Exposed aromatic rings interspersed with lysines and arginines pose a double problem for a binder, which must cover flat, greasy surfaces while finding polar partners for the charges beside them. Such a site lies on a putative cold shock protein from Piroplasmida, and the binder here is an antibody Fv. All structures and binding outcomes below are computed, not measured.

Target sequence: MTRLNGVCKWFNNKKGYGFITLENGEDVFVHQSEIYADGFRSLHENEKVELEVIMDNNRKKAIHVTGPNGTHVTGTNSHYGRNDNDKFNDGYNRY

Starting Fv: VH: QVQLQESGPGLVKPSETLSLTCTVSGGSINSSEFLWTWIRQSPGKGLEWIGHIIALGATAYNPSLKSRLTISIDTSKTQFSLKLSSVTAADTAIYYCVRDNNLLDQYIWGQGTMVTVSS VL: DIQMTQSPSSLSASVGDRVTITCQASQDIDFELNWYQQKPGKAPKLLIYDASNLQTGVPSRFSGSGSGTDFTFTISSLQPEDIATYFCQHSTFDFWAFGGGTKVEIK

A model of the two together, with the target as the first chain:
Amino acid sequence: MTRLNGVCKWFNNKKGYGFITLENGEDVFVHQSEIYADGFRSLHENEKVELEVIMDNNRKKAIHVTGPNGTHVTGTNSHYGRNDNDKFNDGYNRY
Amino acid sequence: QVQLQESGPGLVKPSETLSLTCTVSGGSINSSEFLWTWIRQSPGKGLEWIGHIIALGATAYNPSLKSRLTISIDTSKTQFSLKLSSVTAADTAIYYCVRDNNLLDQYIWGQGTMVTVSS
Amino acid sequence: DIQMTQSPSSLSASVGDRVTITCQASQDIDFELNWYQQKPGKAPKLLIYDASNLQTGVPSRFSGSGSGTDFTFTISSLQPEDIATYFCQHSTFDFWAFGGGTKVEIK
């Protein structure tokens, strides 16, 4: 799989999806399940990412989305409604 | 000012394909922030999500319908559509198209169209 | 998938009564739950988004509360025009889930 560079165009934390703009200007769909995060899987606007693109039923989507050099993404801290006393539960598994 | 209108046959025979079109007026269908959604409501039952599509063609479908379901979008006609194959009486419902604005908490619903599956 | 269990399925109340409807999610959905009103022959209308936020133009007698798995919708003083069916709803990109609905009638 070819690793590509992109920038987060926008990401909806509630819905768990967004779009990444590739270096060629193409926008690609990203789902939260493909985001490599330490905690809540999200992206912030203009965040630099690395990714791969696959075709699924004639639709492009991003997979294996990381920060530069395979790092965790930065994302947003969207812990609204969580109990802060659960600090050992860093992951947010969204359905 | 944006309006959604469902159209299609009100009567479909069992085993045939139900085909509906939602026409969007007063706004663009090209923006990526909108989820173009189909929802149905059967008599005596609650609301059931069918599926949705975004302008770049990504879809999500209700697993119970997925094997029979195609949702598509035609940006040149400002329309999106639903095809549900091999229908039965259980598919009799009011069908709504909905614009879900994922950047805002705003939904625009069509008026709904009744579809009856009967011989 | 997430299931939304709504109760009661129907209720009868007098004008001026406080009405309470509950919705329980099978998993923690944080605050991401909406409440809709549907009058006969009409499409559903959003009243409350993200558990507690009143949609523009909705009377202040409607309110919502809760987070996690347990959510409450309240009409503080029932009016004749509030006769309708009410639904809770949660959605992500992958699915929409609706409660079974609560039919509200006047005694």
């Amino acid at each position: 799989m070819t690793r590509l560079n992109g920038v987060c165009k926008w990401f909806n934390n509630k819905k768990g999806y967004g779009f990444i703009t590739l270096e060629n200007g193409e926008d690609v769909f990203v789902h939260q399940s493909e985001i490599y995060a330490d905690g809540f899987r999200s992206l912030h606007e203009n965040e630099k990412v690395e990714l791969e693109v696959i075709m699924d039923n004639n639709r492009k989507k991003a997979i294996h989305v990381t920060g530069p050099n395979g790092t965790h993404v930065t994302g947003t801290n969207s812990h609204y409604g969580r109990n802060d006393n659960d600090k050992f539960n860093d992951g947010y598994n969204r359905y | 000012q944006v309006q959604l209108q469902e159209s299609g046959p009100g009567l479909v025979k069992p085993s045939e394909t139900l085909s509906l079109t939602c026409t969007v007026s007063g706004g663009s269908i090209n923006s990526s922030e909108f989820l173009w959604t189909w929802i149905r409501q059967s008599p005596g039952k609650g609301l059931e999500w069918i599926g949705h599509i975004i302008a770049l063609g990504a879809t999500a479908y209700n697993p119970s319908l997925k094997s029979r379901l195609t949702i598509s979008i035609d940006t040149s006609k400002t329309q999106f559509s639903l095809k549900l194959s091999s229908v039965t009486a259980a598919d009799t419902a009011i069908y709504y198209c909905v614009r879900d604005n994922n950047l805002l908490d705003q939904y625009i619903w069509g008026q709904g169209t009744m579809v009856t599956v009967s011989s | 998938d997430i299931q939304m269990t709504q109760s009661p399925s129907s209720l009868s109340a007098s004008v001026g009564d406080r009405v309470t409807i509950t919705c329980q999610a099978s998993q923690d959905i944080d605050f991401e739950l909406n409440w809709y009103q549907q009058k006969p022959g009409k499409a559903p209308k959003l009243l409350i988004y993200d558990a507690s936020n009143l949609q523009t133009g909705v009377p202040s007698r409607f309110s919502g509360s809760g987070s996690g798995t347990d959510f409450t919708f309240t009409i503080s003083s029932l009016q004749p025009e509030d006769i309708a069916t009410y639904f809770c709803q949660h959605s992500t990109f992958d699915f929409w889930a609706f409660g079974g609905g609560t039919k509200v009638e006047i005694k």

Binder residues carry H: or L: for the heavy or light chain, and target residues have no prefix. Numbering is sequential along each chain, not an antibody scheme. Each design is made from the best so far, the incumbent, and compared with it.

The first design makes L:S91R in CDR-L3, where the serine hydrogen-bonds to Lys15. The substitution is predicted to be severely damaging. The complex cannot be modelled reliably, plausibly because a long cation now crowds a lysine that had a small, neutral partner.

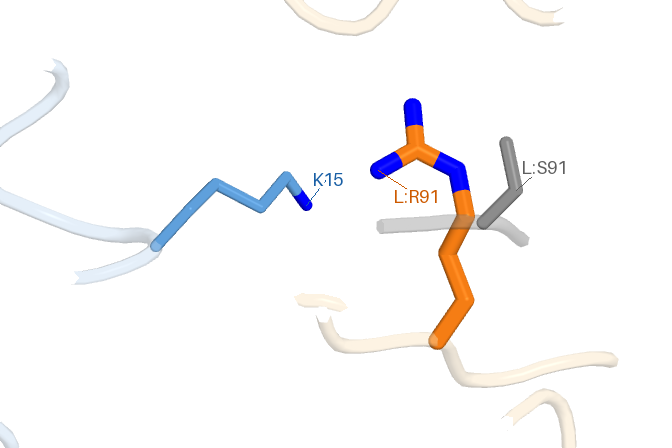
L:S91R beside Lys15, with the old side chain gray, the new one orange and the target blue. These views use one predicted model apiece and draw its polar contacts as dashes; the description keeps to bonds found in a majority of the models.

H:D100G removes a CDR-H3 aspartate that forms a salt bridge with Lys15. This is expected to hurt. Glycine makes no lasting contact, while L:Phe93 gains His31 and a backbone hydrogen bond to Arg59 passes from H:Gly57 to H:Ala55. These adjustments apparently cannot replace the charge pair.

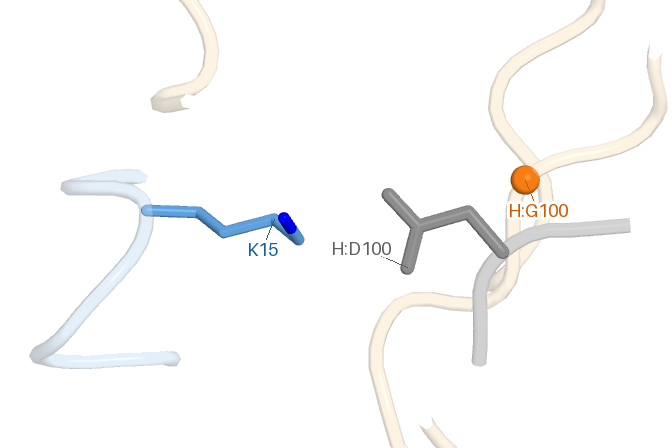
H:D100G with the target's Lys15.

H:L35R and L:F93R come together. The CDR-H1 leucine rests against Lys15 and Tyr17; the CDR-L3 phenylalanine covers Tyr17 and Phe29 and bonds backbone to backbone with Lys15. The predicted effect is strongly negative, and no dependable binding mode emerges. Trading hydrophobic cover for positive charge near a lysine is a likely cause, though either substitution could be responsible.

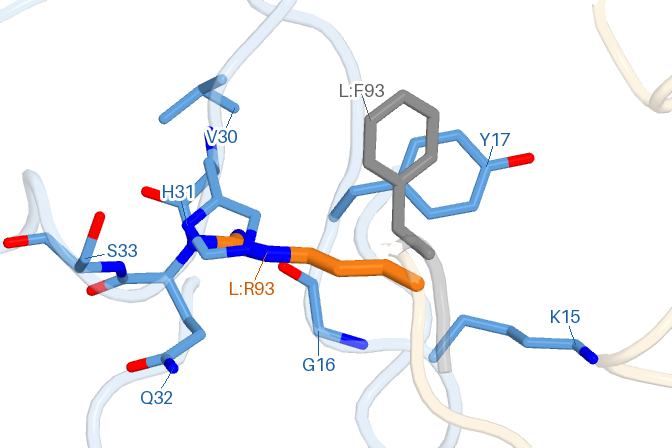
L:F93R laid onto the earlier design's pose, near Lys15, Tyr17 and His31.

The next design pairs L:F93M, at that same aromatic contact, with L:D28P in CDR-L1, where the aspartate only grazes Tyr95. It is far inferior by the score, and its placement on the target is uncertain. Methionine may be a poor stand-in for a flat ring, or proline may distort its loop.

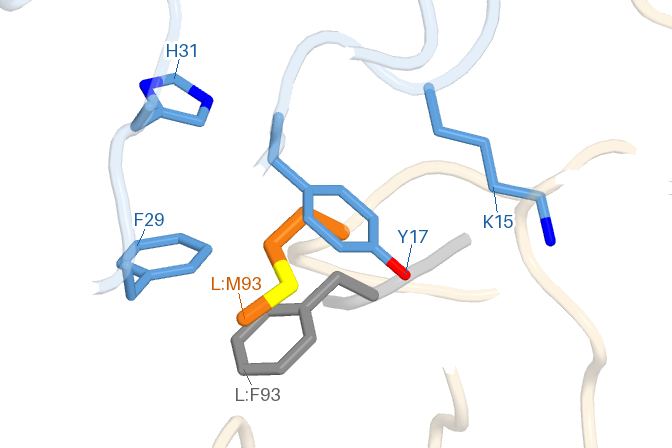
L:F93M among Lys15, Tyr17, Phe29 and His31.

H:L56N replaces a CDR-H2 leucine lying on Phe19, and L:E32A shortens a CDR-L1 glutamate lying against Lys14. The modelled interface improves, making this the incumbent. In a shifted pose, both new residues keep those contacts and L:Ala32 also meets Tyr80. L:Thr92 and L:Phe95 gain Tyr92, while H:Leu103 leaves Trp10. The smaller alanine may let the target's loop approach the light chain, but neither substitution is tested alone.

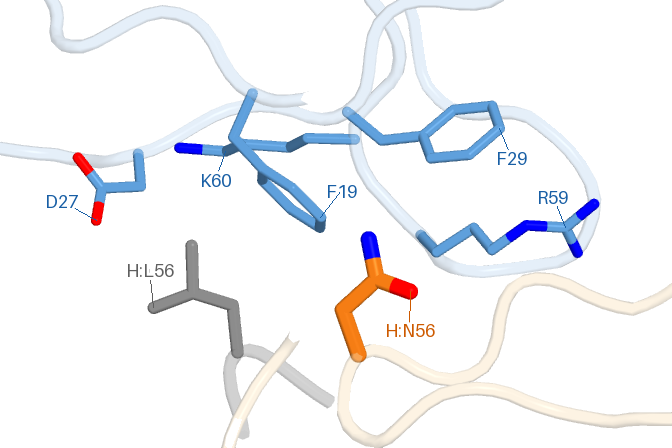
H:L56N with Phe19, Asp27, Phe29, Arg59 and Lys60.

H:N102S is combined with L:T92W. The CDR-H3 asparagine touches Trp10, Lys15 and Tyr17 and hydrogen-bonds to Asn12 and Tyr17; the CDR-L3 threonine sits against Lys15 and Tyr92. The pair is expected to hurt badly. Serine retains a backbone bond to Asn12 and a bond to Tyr17, but the pose moves and tryptophan settles on Lys14. L:Ser91 loses Lys15, and L:Phe93 leaves Tyr17 as its backbone bond slips from Lys15 to Lys14. The bulky indole may push CDR-L3 out of register.

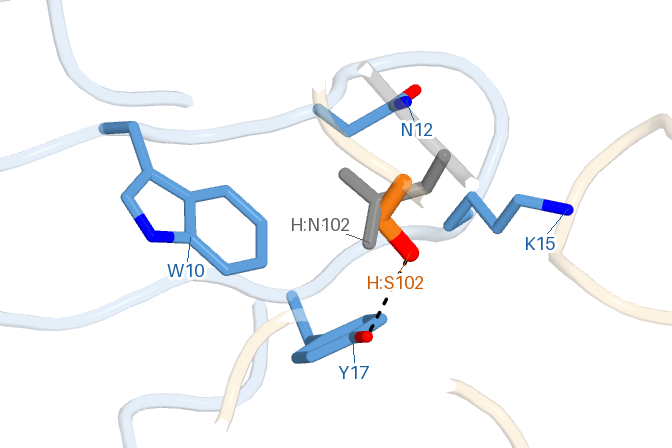
H:N102S with Trp10, Asn12, Lys15 and Tyr17.

H:A58I enlarges a CDR-H2 alanine that contacts Phe29 and Arg59. The substitution is predicted to be advantageous and is carried forward. Isoleucine keeps both neighbours and reaches Lys61, probably filling space between the ring and the hydrocarbon stems of the basic side chains.

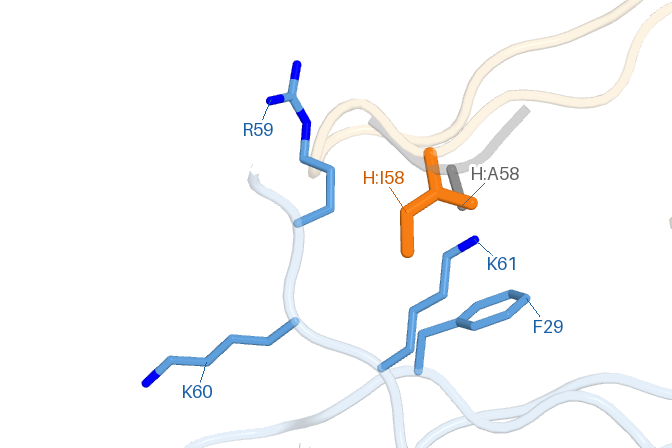
H:A58I near Phe29, Arg59, Lys60 and Lys61.

H:E33R changes a CDR-H1 glutamate that skims Trp10 and Tyr17, while H:N102S again replaces the asparagine among Trp10, Asn12, Lys15 and Tyr17. The predicted effect is positive, and both join the incumbent. Arginine remains peripheral, serine preserves most of the asparagine's contacts, and H:Ile54 gains Tyr17. These small changes do not clearly explain the gain. Serine is evidently acceptable here, however, which points to L:T92W as the earlier liability.

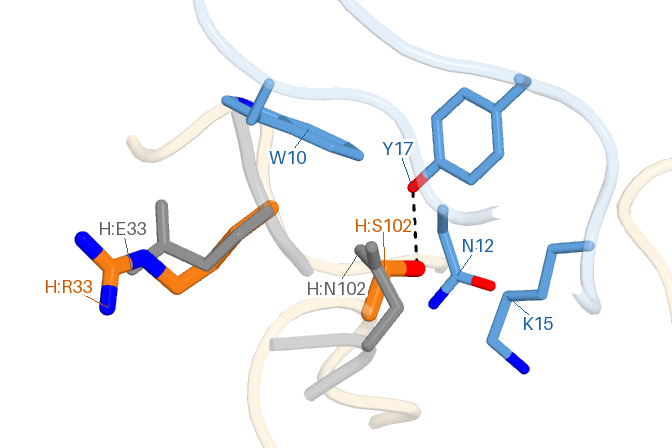
H:N102S and H:E33R with Trp10, Asn12, Lys15 and Tyr17.

H:I54F alters the CDR-H2 isoleucine spanning Tyr17, Phe19 and Phe29, and L:T92I alters the threonine against Lys15 and Tyr92. The modelled interface deteriorates sharply. The binder repositions, with H:Phe54 missing Phe19, H:Ile58 losing Lys61 and L:Ile92 moving to Tyr80. CDR-L3 again gives up its hydrogen bonds to Lys15 and slips to Lys14, suggesting that threonine helps hold this loop in register.

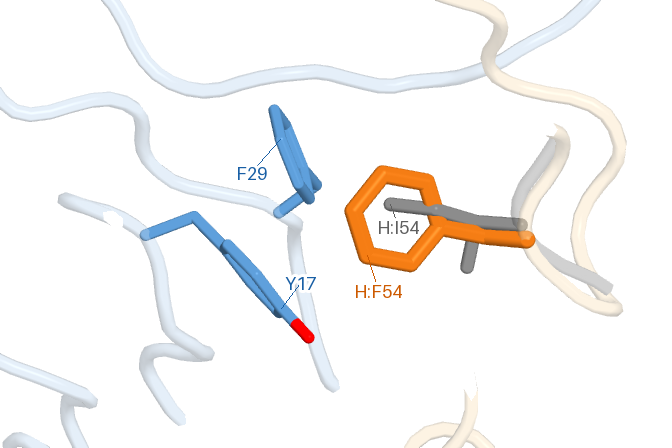
H:I54F near Tyr17 and Phe29, with the old binder laid onto the new pose.

H:I54F is next paired with L:F93I, at the phenylalanine that now covers Tyr17, Phe29 and His31. This design is predicted to be highly damaging. L:Ile93 keeps the Lys15 backbone bond, but in the altered pose it loses His31, and H:Phe54 again misses Phe19. Side-chain shape seems to matter beyond hydrophobicity, although the two effects cannot be separated.

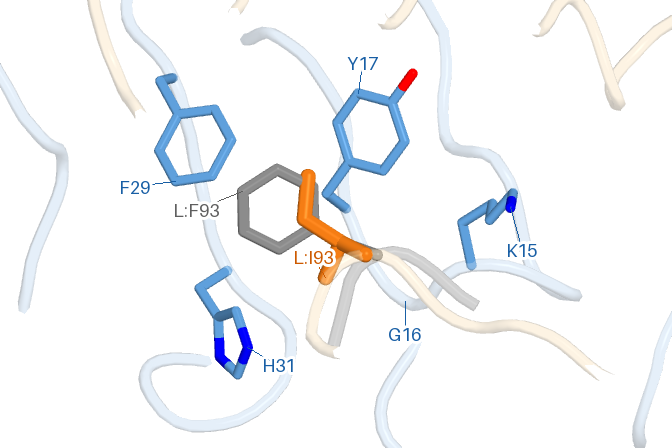
L:F93I with Lys15, Tyr17, Phe29 and His31.

H:S31N changes a CDR-H1 serine with no persistent target contact, and L:F95G removes a CDR-L3 ring resting on Tyr92. The pair is predicted to be tolerated, without displacing the incumbent. Neither new residue engages the target, so this ring's contact appears dispensable.

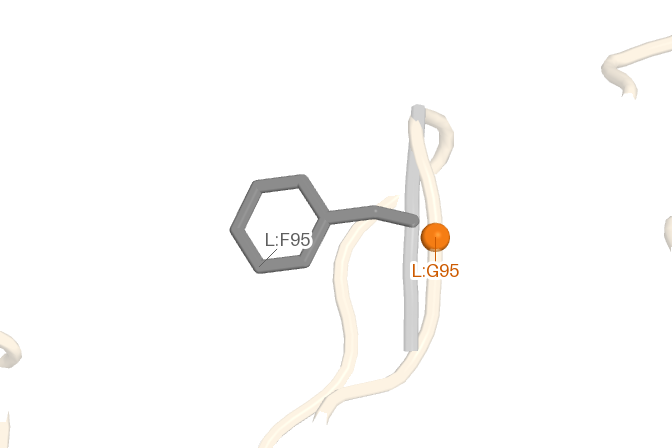
L:F95G, with the old binder laid onto the new pose and no target residue close enough to draw.

H:N56R replaces an asparagine whose backbone, in the incumbent, hydrogen-bonds to Arg59. The predicted effect is neutral, and asparagine stays. Arginine lies along Phe19 and Asp27 and bonds to the Asp27 backbone, while the Arg59 bond and the contact of H:Ile54 with Tyr17 disappear. Gains and losses may simply cancel.

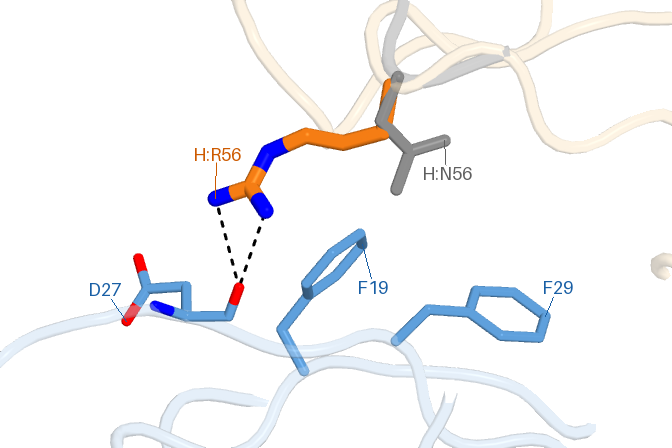
H:N56R beside Phe19, Asp27 and Phe29.

H:L35H changes the leucine on Lys15 and Tyr17. With it, L:D28Y replaces an aspartate that now touches His79 and shares a backbone bond with Gly81. The design is markedly inferior by the score. Histidine keeps the leucine's neighbours and adds a hydrogen bond to Tyr17, but H:Ile54 loses that ring, and H:Ser102 and H:Leu103 lose Trp10. L:Tyr28 only brushes the loop from Tyr80 to Arg82. Disturbed packing at either site could outweigh the added bonding.

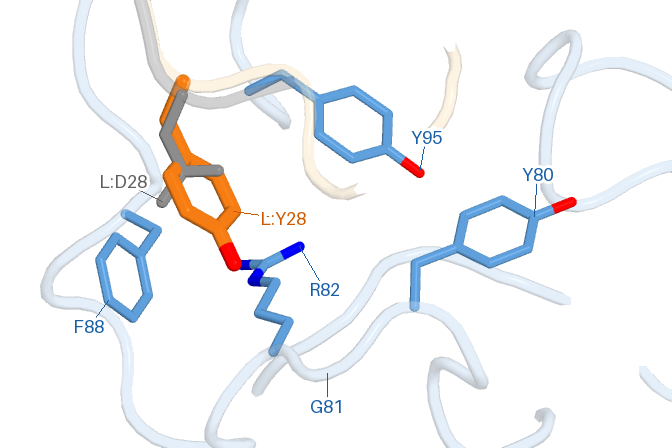
L:D28Y near Tyr80, Gly81 and Arg82, with the old binder laid onto the new pose.

H:S102T adds a methyl group to the serine among Trp10, Asn12, Lys15 and Tyr17, and L:I29D replaces a CDR-L1 isoleucine on Tyr80. The design is about level by the score and is not kept. Threonine holds Asn12 and Lys15 but loses both rings, and aspartate disengages. New contacts from H:Ser32 to Tyr17 and H:Arg33 to Trp10 may compensate.

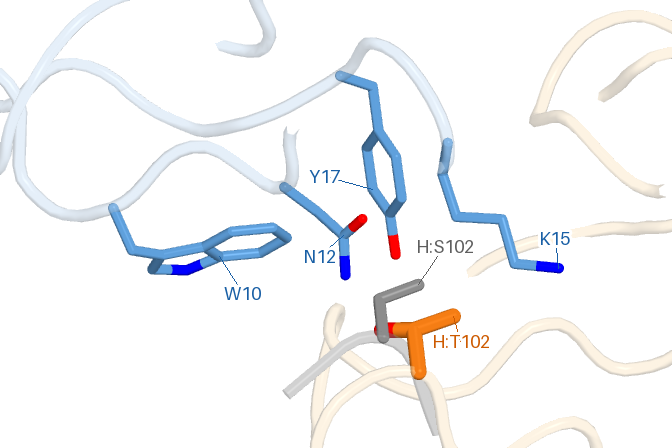
H:S102T with Trp10, Asn12, Lys15 and Tyr17.

H:G57I gives a side chain to a CDR-H2 glycine that scarcely reaches Arg59. It is expected to hurt. Isoleucine gains packing and a backbone hydrogen bond with Arg59, yet H:Ile58 loses Lys61 and H:Ser102 loses Trp10. Glycine may permit a loop shape that places its neighbours better.

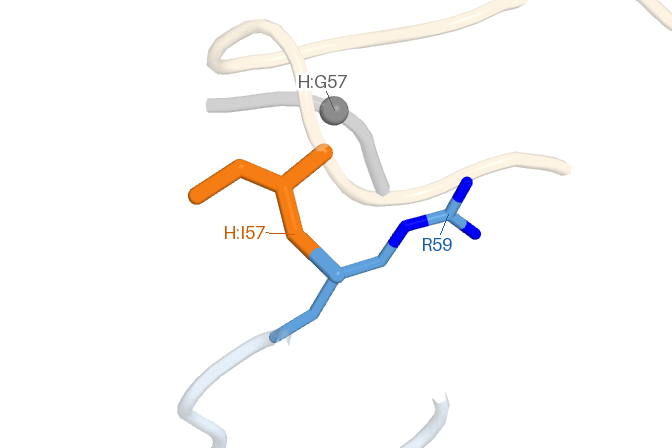
H:G57I next to Arg59.

H:S32T modifies a CDR-H1 serine that leans on Phe19. The modelled interface neither improves nor deteriorates, so the incumbent stands. Threonine makes the same contact, and its methyl group appears to add little.

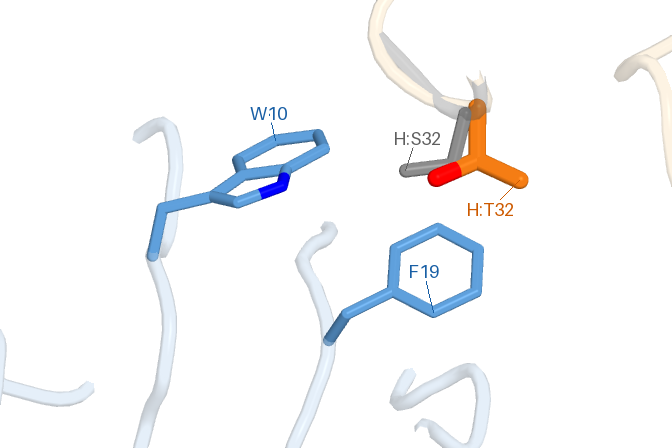
H:S32T with Trp10 and Phe19.

H:R33L replaces the arginine at the fringe of Trp10 and Tyr17, and H:I58M replaces the isoleucine against Phe29, Arg59 and Lys61. The predicted effect is negative. Leucine packs against Trp10, but methionine fails to hold Lys61. That fits the earlier advantage of isoleucine over alanine, although losing the arginine may also contribute.

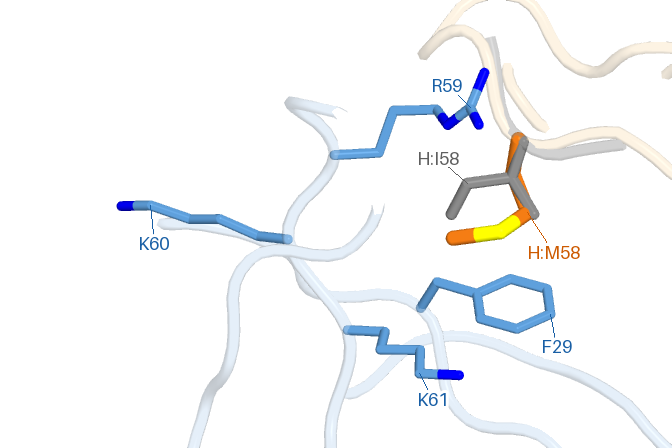
H:I58M among Phe29, Arg59, Lys60 and Lys61.

H:S32N, at the serine on Phe19, accompanies L:F95G, at the ring on Tyr92. Together they are predicted to be tolerated, and neither is adopted. Asparagine keeps Phe19 and bonds through its backbone to Tyr17, while glycine again leaves Tyr92. As the pose adjusts, H:Arg33 engages Trp10 and Tyr17, and H:Ser102 trades Trp10 and its former hydrogen bonds for a backbone bond to Lys14. This edge seems to allow alternative arrangements of similar merit.

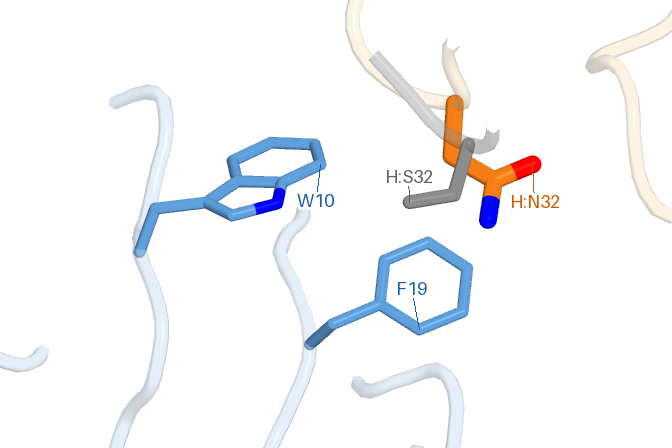
H:S32N beside Trp10 and Phe19.

The best design overall carries H:E33R, H:L56N, H:A58I, H:N102S and L:E32A. It is far superior to the start by the score, and its interface is modelled with confidence.

Final Fv: VH: QVQLQESGPGLVKPSETLSLTCTVSGGSINSSRFLWTWIRQSPGKGLEWIGHIIANGITAYNPSLKSRLTISIDTSKTQFSLKLSSVTAADTAIYYCVRDNSLLDQYIWGQGTMVTVSS VL: DIQMTQSPSSLSASVGDRVTITCQASQDIDFALNWYQQKPGKAPKLLIYDASNLQTGVPSRFSGSGSGTDFTFTISSLQPEDIATYFCQHSTFDFWAFGGGTKVEIK

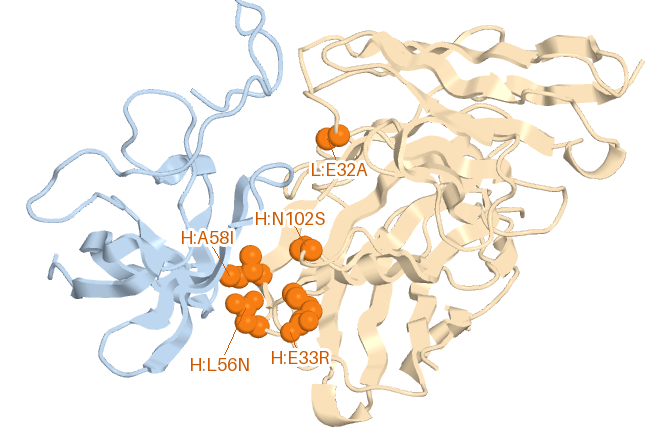
The whole final complex, with the target pale blue, the binder pale orange and side chains that differ from the start as orange spheres.

The predictions favor a binder that surrounds the target's lysines with acidic and small polar groups. Lys15 takes a salt bridge from H:Asp100 and hydrogen bonds from L:Ser91 and the L:Phe93 backbone, with L:Thr92 apparently preserving the register. Lys14 pairs with H:Asp105 and L:Asp50, though neither is varied.

Over Tyr17, Phe19 and Phe29, they favor closely fitted hydrophobic side chains: H:Leu35, H:Ile54, L:Phe93 and H:Ile58, which extends to Lys61. Of these, only the last is supported by a lone substitution. A small polar residue suits H:102, and glycine suits H:57. The favored light chain has alanine at L:32 and meets the loop around Tyr80, while H:31, H:32, H:56 and L:95 show some latitude.

The predictions argue against removing the acid beside Lys15, crowding that lysine with arginine, or putting larger hydrophobic residues at L:92 and H:54. An added contact is unlikely to help if it loosens the packing already in place.